The target was the flagellar protein FliJ: MQKSPISTLIELAEKNSDEAAKRLGKTIHAHEETEKQLQLLLQYRDDYQQRFQDGAAKGLSAAQYGNFISFICKLDGAVDGQKQVVRDAEYKITMARTVWQESEKKRLSYNTLHGRTQTALQKKEAKRDQKNTDEHAARSFFYKR

The starting design was a 68-residue minibinder: MSREMKRAMIAFLKLLISAIYELIDVYYDMIKEADEKYAKKIRRYIREDKQLIKDYEERIEELEEELA

Predicted structure:
């Protein structure tokens, strides 16, 4: 009885926006972890490419050469796979941001409605107050004497 | 991460572990003909590769627990 229906809707909208913001934060953190893993794989690839160059300078048998190339190709595949993981995490951020933006739009629209209702109520009360003041002034003027 | 992506990551890590074991075998071959300075470098590579395998095995366990 002490809460208005509009106040309840605003409270719910704020809760939903807070929950959406938390989910967005989780997707951002998850994306950061996938980027960190990609950077580690890229560092490993650079390191093994250098190891290959060092071995080639010392002389490699055909079999050894083939094994190095095969390994680097597999590492390239892992890098490509992790790039896809990063892109999927980026997509999840975009989706969570959209959900949060929609919840914010709803919150703002309820606040706008509340403001219009309060403004209309204030105008109605001001009209009533002005009418009472005019009646009081007319009554006072009449009885002066 | 989706369940599909976790399974794909596990498969990639297992492939990498297998490939690292093969490369360690190449390194043991190369030590036979390496001068001492290069042999020291190869022994370091083997140690680093063994640690990397351990790190990948731990990552696989984490992913498998998340899928359970």
């Amino acid at each position: 009885m002490q809460k208005s229906p509009i106040s309840t809707l605003i409270e719910l909208a704020e809760k939903n926006s807070d929950e959406a913001a938390k989910r967005l934060g989780k997707t951002i953190h998850a994306h950061e972890e996938t980027e960190k893993q990609l950077q580690l794989l890229l560092q490993y690839r650079d390191d093994y490419q250098q190891r290959f160059q060092d071995g080639a300078a010392k002389g490699l048998s055909a079999a050894q050469y083939g094994n190095f190339i095969s390994f680097i190709c597999k590492l390239d595949g892992a890098v490509d796979g992790q790039k896809q993981v990063v892109r999927d995490a980026e997509y999840k951020i975009t989706m969570a941001r959209t959900v949060w933006q929609e919840s914010e739009k709803k919150r703002l629209s309820y606040n706008t409605l509340h403001g219009r209702t309060q403004t209309a109520l204030q105008k109605k009360e001001a009209k009533r107050d002005q009418k009472n003041t005019d009646e009081h002034a007319a009554r006072s003027f009449f009885y002066k004497r | 991460m989706s369940r599909e992506m976790k399974r794909a990551m596990i498969a990639f890590l297992k492939l990498l572990i297998s490939a690292i074991y093969e490369l360690i075998d190449v390194y043991y071959d190369m030590i036979k003909e390496a001068d001492e300075k290069y042999a020291k470098k190869i022994r370091r590579y083997i140690r680093e590769d063994k640690q990397l395998i351990k790190d990948y095995e731990e990552r696989i366990e984490e992913l498998e627990e998340e899928l359970a």

The site was a largely helical surface of FliJ, with aromatic residues (Tyr44, Tyr48, Phe68, Phe71) flanked by charged ones (Arg51, Asp54, Lys58, Lys74). Two binder helices lay against it. Each trial edited the best design so far, called the reference, which was initially the starting design. All structures and changes in binding were computed, not measured.

## Trial 1: Y21K+L23A

With Y21K+L23A, predicted affinity fell. Binder position 21 made no steady target contact before or after. Leu23 had rested against the target's Tyr48, Phe68 and Phe71, whereas alanine missed Phe68, and the pose shifted. Poorer filling of this aromatic patch was the likelier cause, although neither edit was tested alone.

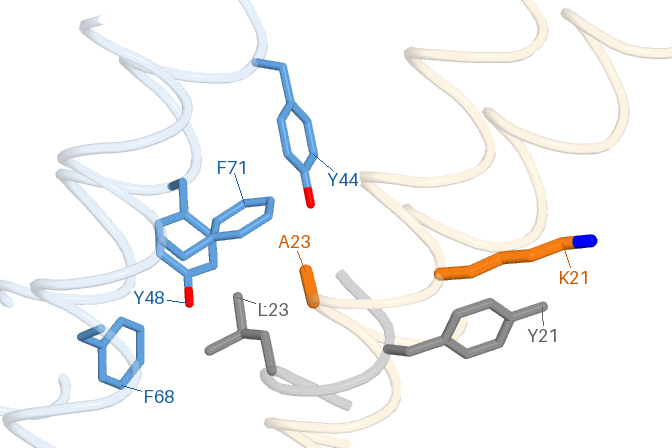
Y21K+L23A near target Tyr48, Phe68 and Phe71, with old side chains gray, new ones orange and target residues blue. In every panel, a dashed line is a polar contact in that particular model; the discussion ignores those that don't recur across predictions.

## Trial 2: M9R+Y27F

The computed affinity of the M9R+Y27F variant came out far behind the reference, with no reliable placement on FliJ. Binder Met9 had only grazed target Gln82 and Val85, while Tyr27 had touched Phe68 and hydrogen-bonded to Arg51. Either the missing hydroxyl or the new charge could have been responsible.

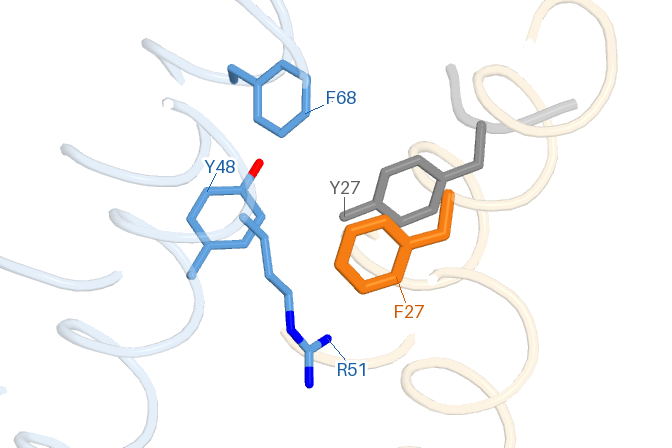
Y27F with target Tyr48, Arg51 and Phe68.

## Trial 3: Y38E+Y56I

According to the prediction, Y38E+Y56I made the binder much worse at holding the target, and its position became uncertain. Both tyrosines belonged to the second helix, Tyr38 lying against target Lys58 and Tyr56 against Tyr44. Glutamate's potential attraction to lysine did not rescue the combination.

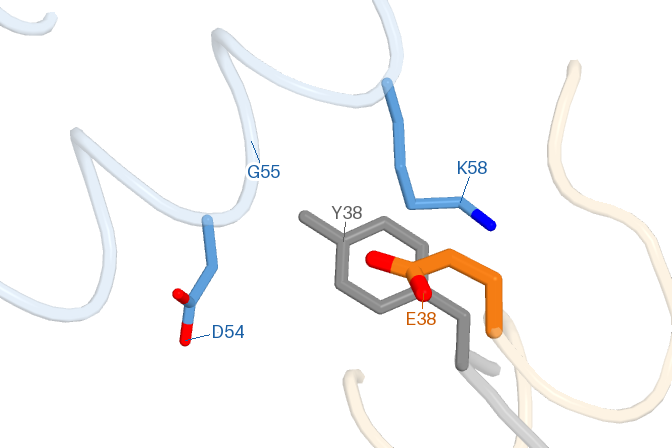
Y38E with target Asp54, Gly55 and Lys58.

## Trial 4: Y27L

The Y27L variant's modelled engagement with the target faded sharply, leaving no dependable pose. Leucine offered neither tyrosine's ring for target Phe68 nor a polar group for Arg51, suggesting that a purely aliphatic side chain suited this spot poorly.

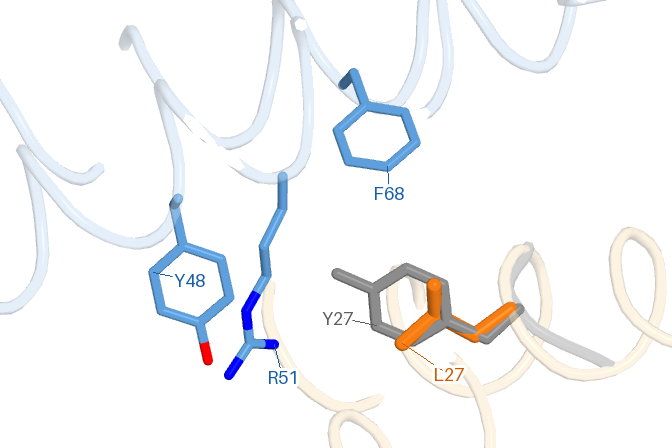
Y27L, overlaid on the reference pose, with target Tyr48, Arg51 and Phe68.

## Trial 5: I20V+D49E

With I20V+D49E, predicted affinity dropped steeply and the binder could not be placed reliably. Its Ile20 had touched target Phe71, and its Asp49 had hydrogen-bonded to Tyr48 and formed a salt bridge with Arg51. Each edit changed size by just one carbon, so at least one position probably required a close fit.

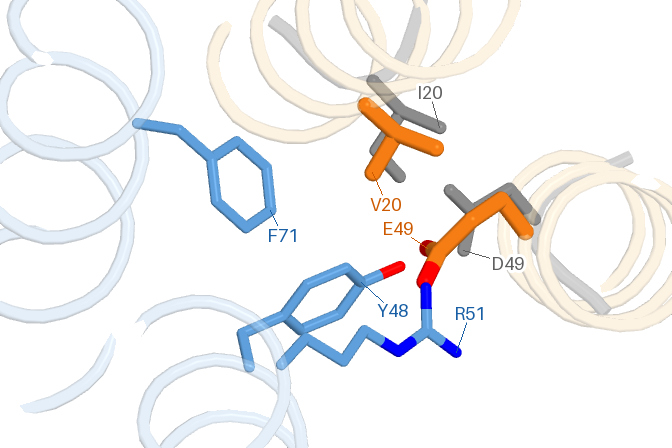
I20V+D49E, overlaid on the reference pose, with target Tyr48, Arg51 and Phe71.

## Trial 6: L15W

Set against the reference, the L15W variant fell far behind in computed affinity. Binder Leu15 had lain along target Lys74, but no trustworthy arrangement emerged with tryptophan. Its large, rigid ring may have crowded the facing helices.

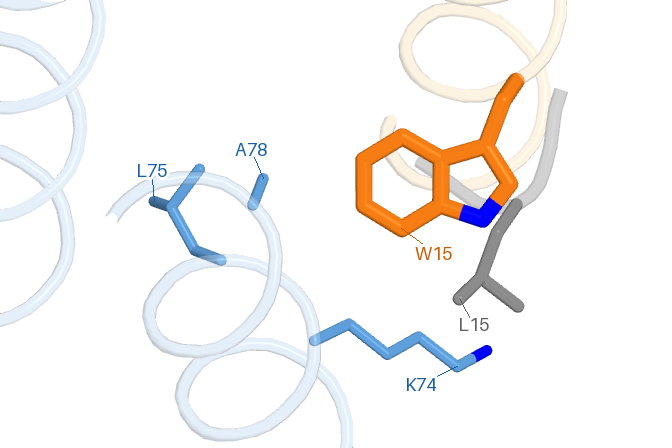
L15W with target Lys74, Leu75 and Ala78.

## Trial 7: Y45Q

The prediction was that Y45Q left the binder much less able to hold the target, with its placement in doubt. Tyr45 had leaned on target Arg51 and hydrogen-bonded to Asp54. Glutamine can also hydrogen-bond, so the loss plausibly reflected tyrosine's reach or flat ring.

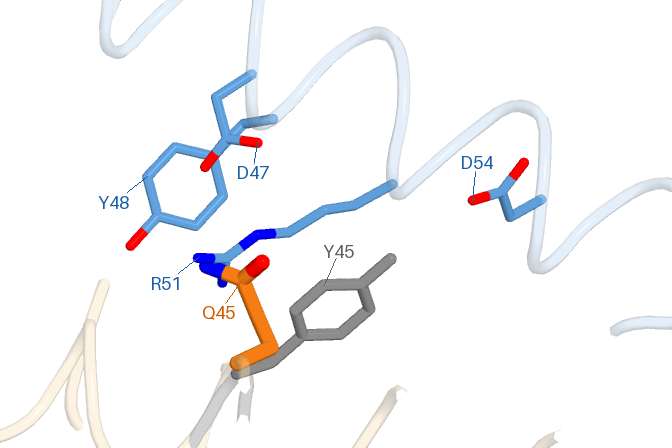
Y45Q, overlaid on the reference pose, with target Asp47, Tyr48, Arg51 and Asp54.

## Trial 8: M5I+F12N

The M5I+F12N variant's engagement with the target was predicted to intensify, and it became the reference. Binder Met5 had touched target Val85 and Asp88; isoleucine met Asp88 and Ala89. Phe12 had skimmed Gly77 and Ala78, while asparagine lightly touched Ala78, Gly81 and Gln82.

Binder Met1 and Met9 gained contacts with target Ala30 and Gln37, respectively, although Tyr45 lost its bond to Asp54 and Leu15 left Lys74. The start of the first helix may have seated better, but neither edit could be credited alone.

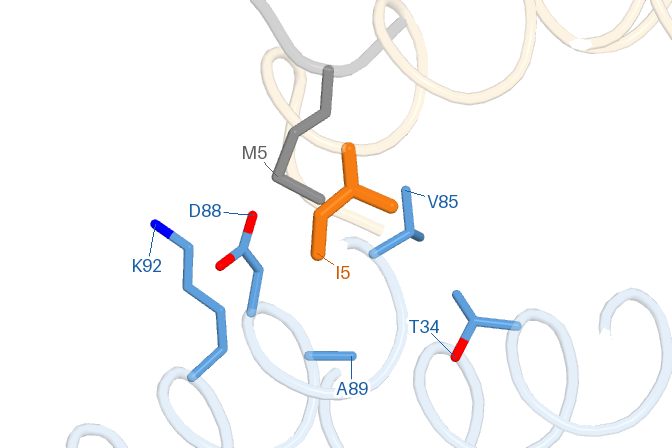
M5I with target Val85, Asp88, Ala89 and Lys92.

## Trial 9: Y56L

With Y56L, computed affinity rose, and this variant became the reference. Binder Tyr56 had by then only brushed target Gln37, Leu41 and Tyr44, and leucine brushed Tyr44 alone. Elsewhere, binder Met9 gained a backbone hydrogen bond to Gln37 and Leu16 moved from Leu75 to Tyr44, while Asp29 and Met30 lost contacts. The smaller, helix-friendly leucine perhaps let its neighbours settle.

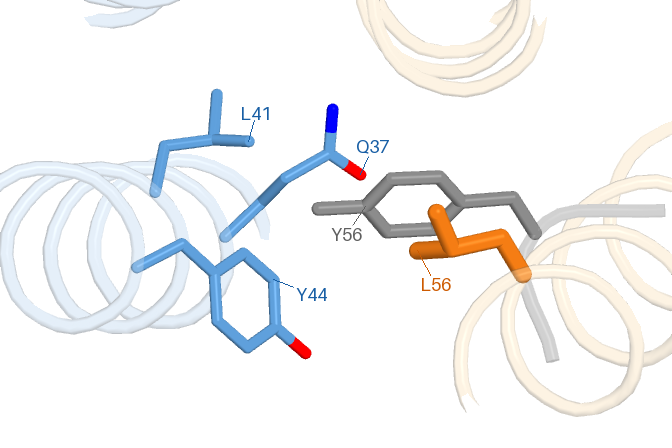
Y56L with target Gln37, Leu41 and Tyr44.

## Trial 10: V26A+E48K

The predicted affinity of the V26A+E48K variant came out about even with the reference, which was kept. Alanine preserved valine's contact with target Asn67. Lysine gave up binder Glu48's salt bridge to Arg51, a loss possibly offset by new packing of binder Leu16 on Phe71 and Leu23 on Phe52.

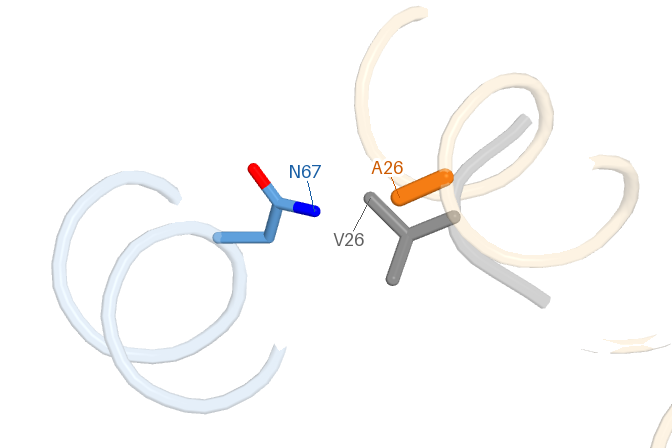
V26A with target Asn67.

## Trial 11: L52R

According to the prediction, L52R made the binder no better or worse at holding the target, and it was not adopted. Arginine retained leucine's packing against target Tyr44 and Tyr48, adding a salt bridge to Asp47 and a hydrogen bond to Tyr48. Repulsion from nearby Arg51 may have cancelled those gains.

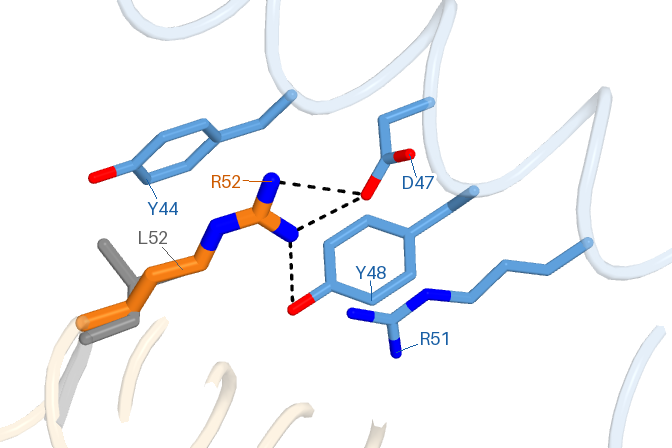
L52R with target Tyr44, Asp47, Tyr48 and Arg51.

## Trial 12: Y27Q

The Y27Q variant's modelled engagement remained about steady, so the reference stood. Glutamine lost the contact with target Phe68 but kept the hydrogen bond to Arg51, and binder Lys41 gained a salt bridge to Asp54. Polarity might explain why glutamine fared better than leucine, although they were tested in different references.

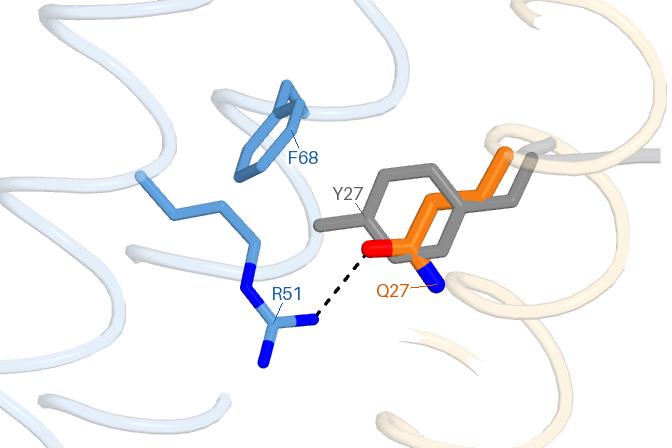
Y27Q with target Arg51 and Phe68.

## Trial 13: L13Y+E22Q

With L13Y+E22Q, predicted affinity fell greatly. Tyrosine kept binder Leu13's contact with target Gln37 and added a hydrogen bond, but binder Met9 lost its backbone bond to Gln37 and its contact with Thr34. Glutamine reduced binder Glu22's salt bridge with Lys74 to a hydrogen bond. Crowding, lost charge or both could have contributed.

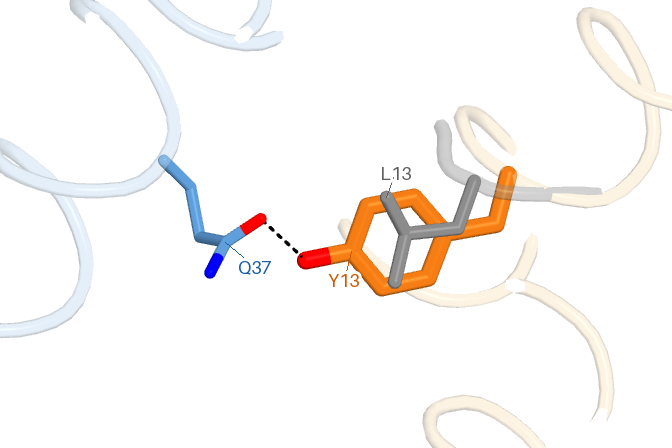
L13Y with target Gln37.

## Trial 14: N12S

In computed affinity, the N12S variant trailed the reference. There, binder Asn12 sat against target Gly81 and hydrogen-bonded to Gln82, whereas serine only grazed Gln37, Ala78 and Gln82. It was probably too short to replace the amide.

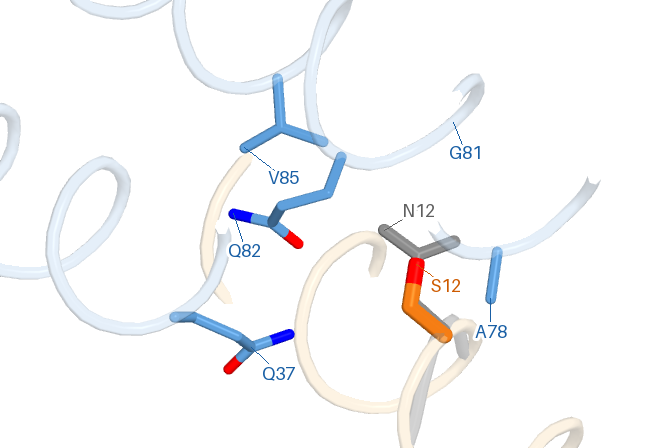
N12S with target Gln37, Ala78, Gly81 and Gln82.

## Trial 15: S2K

S2K was predicted to leave the binder's hold essentially unchanged and was not retained. Serine and lysine both touched target Lys92 from the binder's N-terminal loop. A new salt bridge from binder Glu4 to Lys92 brought no evident net gain.

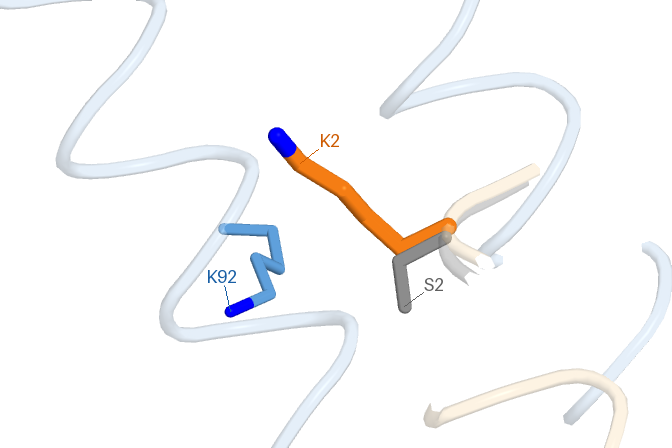
S2K with target Lys92.

## Trial 16: L15V+Y27R

The L15V+Y27R variant's expected engagement held roughly level, and the reference stayed. Valine maintained leucine's contact with target Ala78. Arginine gave up Tyr27's hydrogen bond and packing and put like charge near Arg51, while binder Leu23 lost Phe68 and Leu16 regained Leu75. These contacts did not readily explain the tolerance, but the hydrogen bond appeared dispensable here.

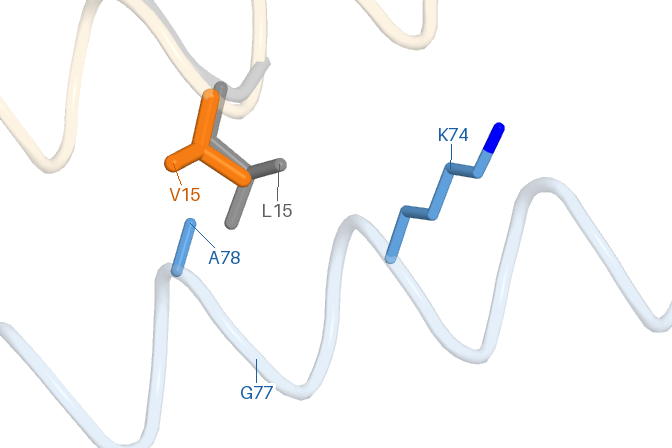
L15V with target Lys74, Gly77 and Ala78.

## The resulting design

The best design carried M5I+F12N+Y56L. It was predicted to bind far better than the starting design, with a confidently modelled interface.

Its sequence was: MSREIKRAMIANLKLLISAIYELIDVYYDMIKEADEKYAKKIRRYIREDKQLIKDLEERIEELEEELA

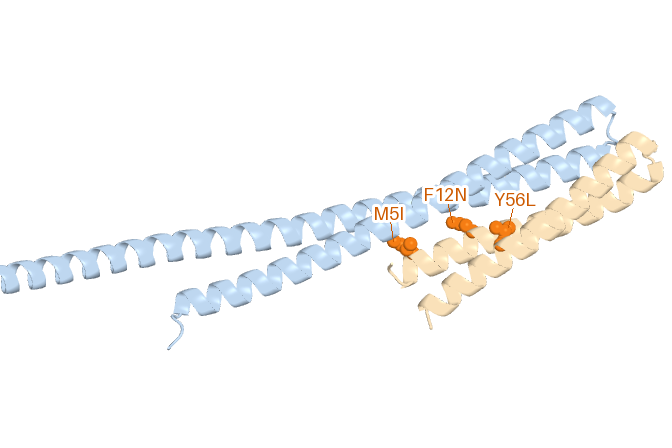
The final complex, with FliJ pale blue, the binder pale orange and the changed side chains as orange spheres.

The predictions favored a hydrophobic core in which binder Leu16, Ala19, Ile20, Leu23 and Leu52 covered target Tyr44, Tyr48, Phe68 and Phe71. Beside it, target Arg51 was met by the ring of binder Tyr45, the carboxylate of Asp49 and a side chain with a polar end at position 27. Binder Glu22 paired with target Lys74 and Tyr38 lay on Lys58, though the evidence for these, as for positions 20, 23 and 49, came from paired edits.

Further along, the predictions preferred asparagine to serine at binder position 12, facing target Gln82, with isoleucine at 5 and leucine at 56. Positions 2, 26, 48 and 52 tolerated the substitutions tried. The changes to avoid were tryptophan at 15, where leucine or valine fitted, leucine at 27 and glutamine at 45. Added polar contacts did not by themselves ensure stronger predicted binding.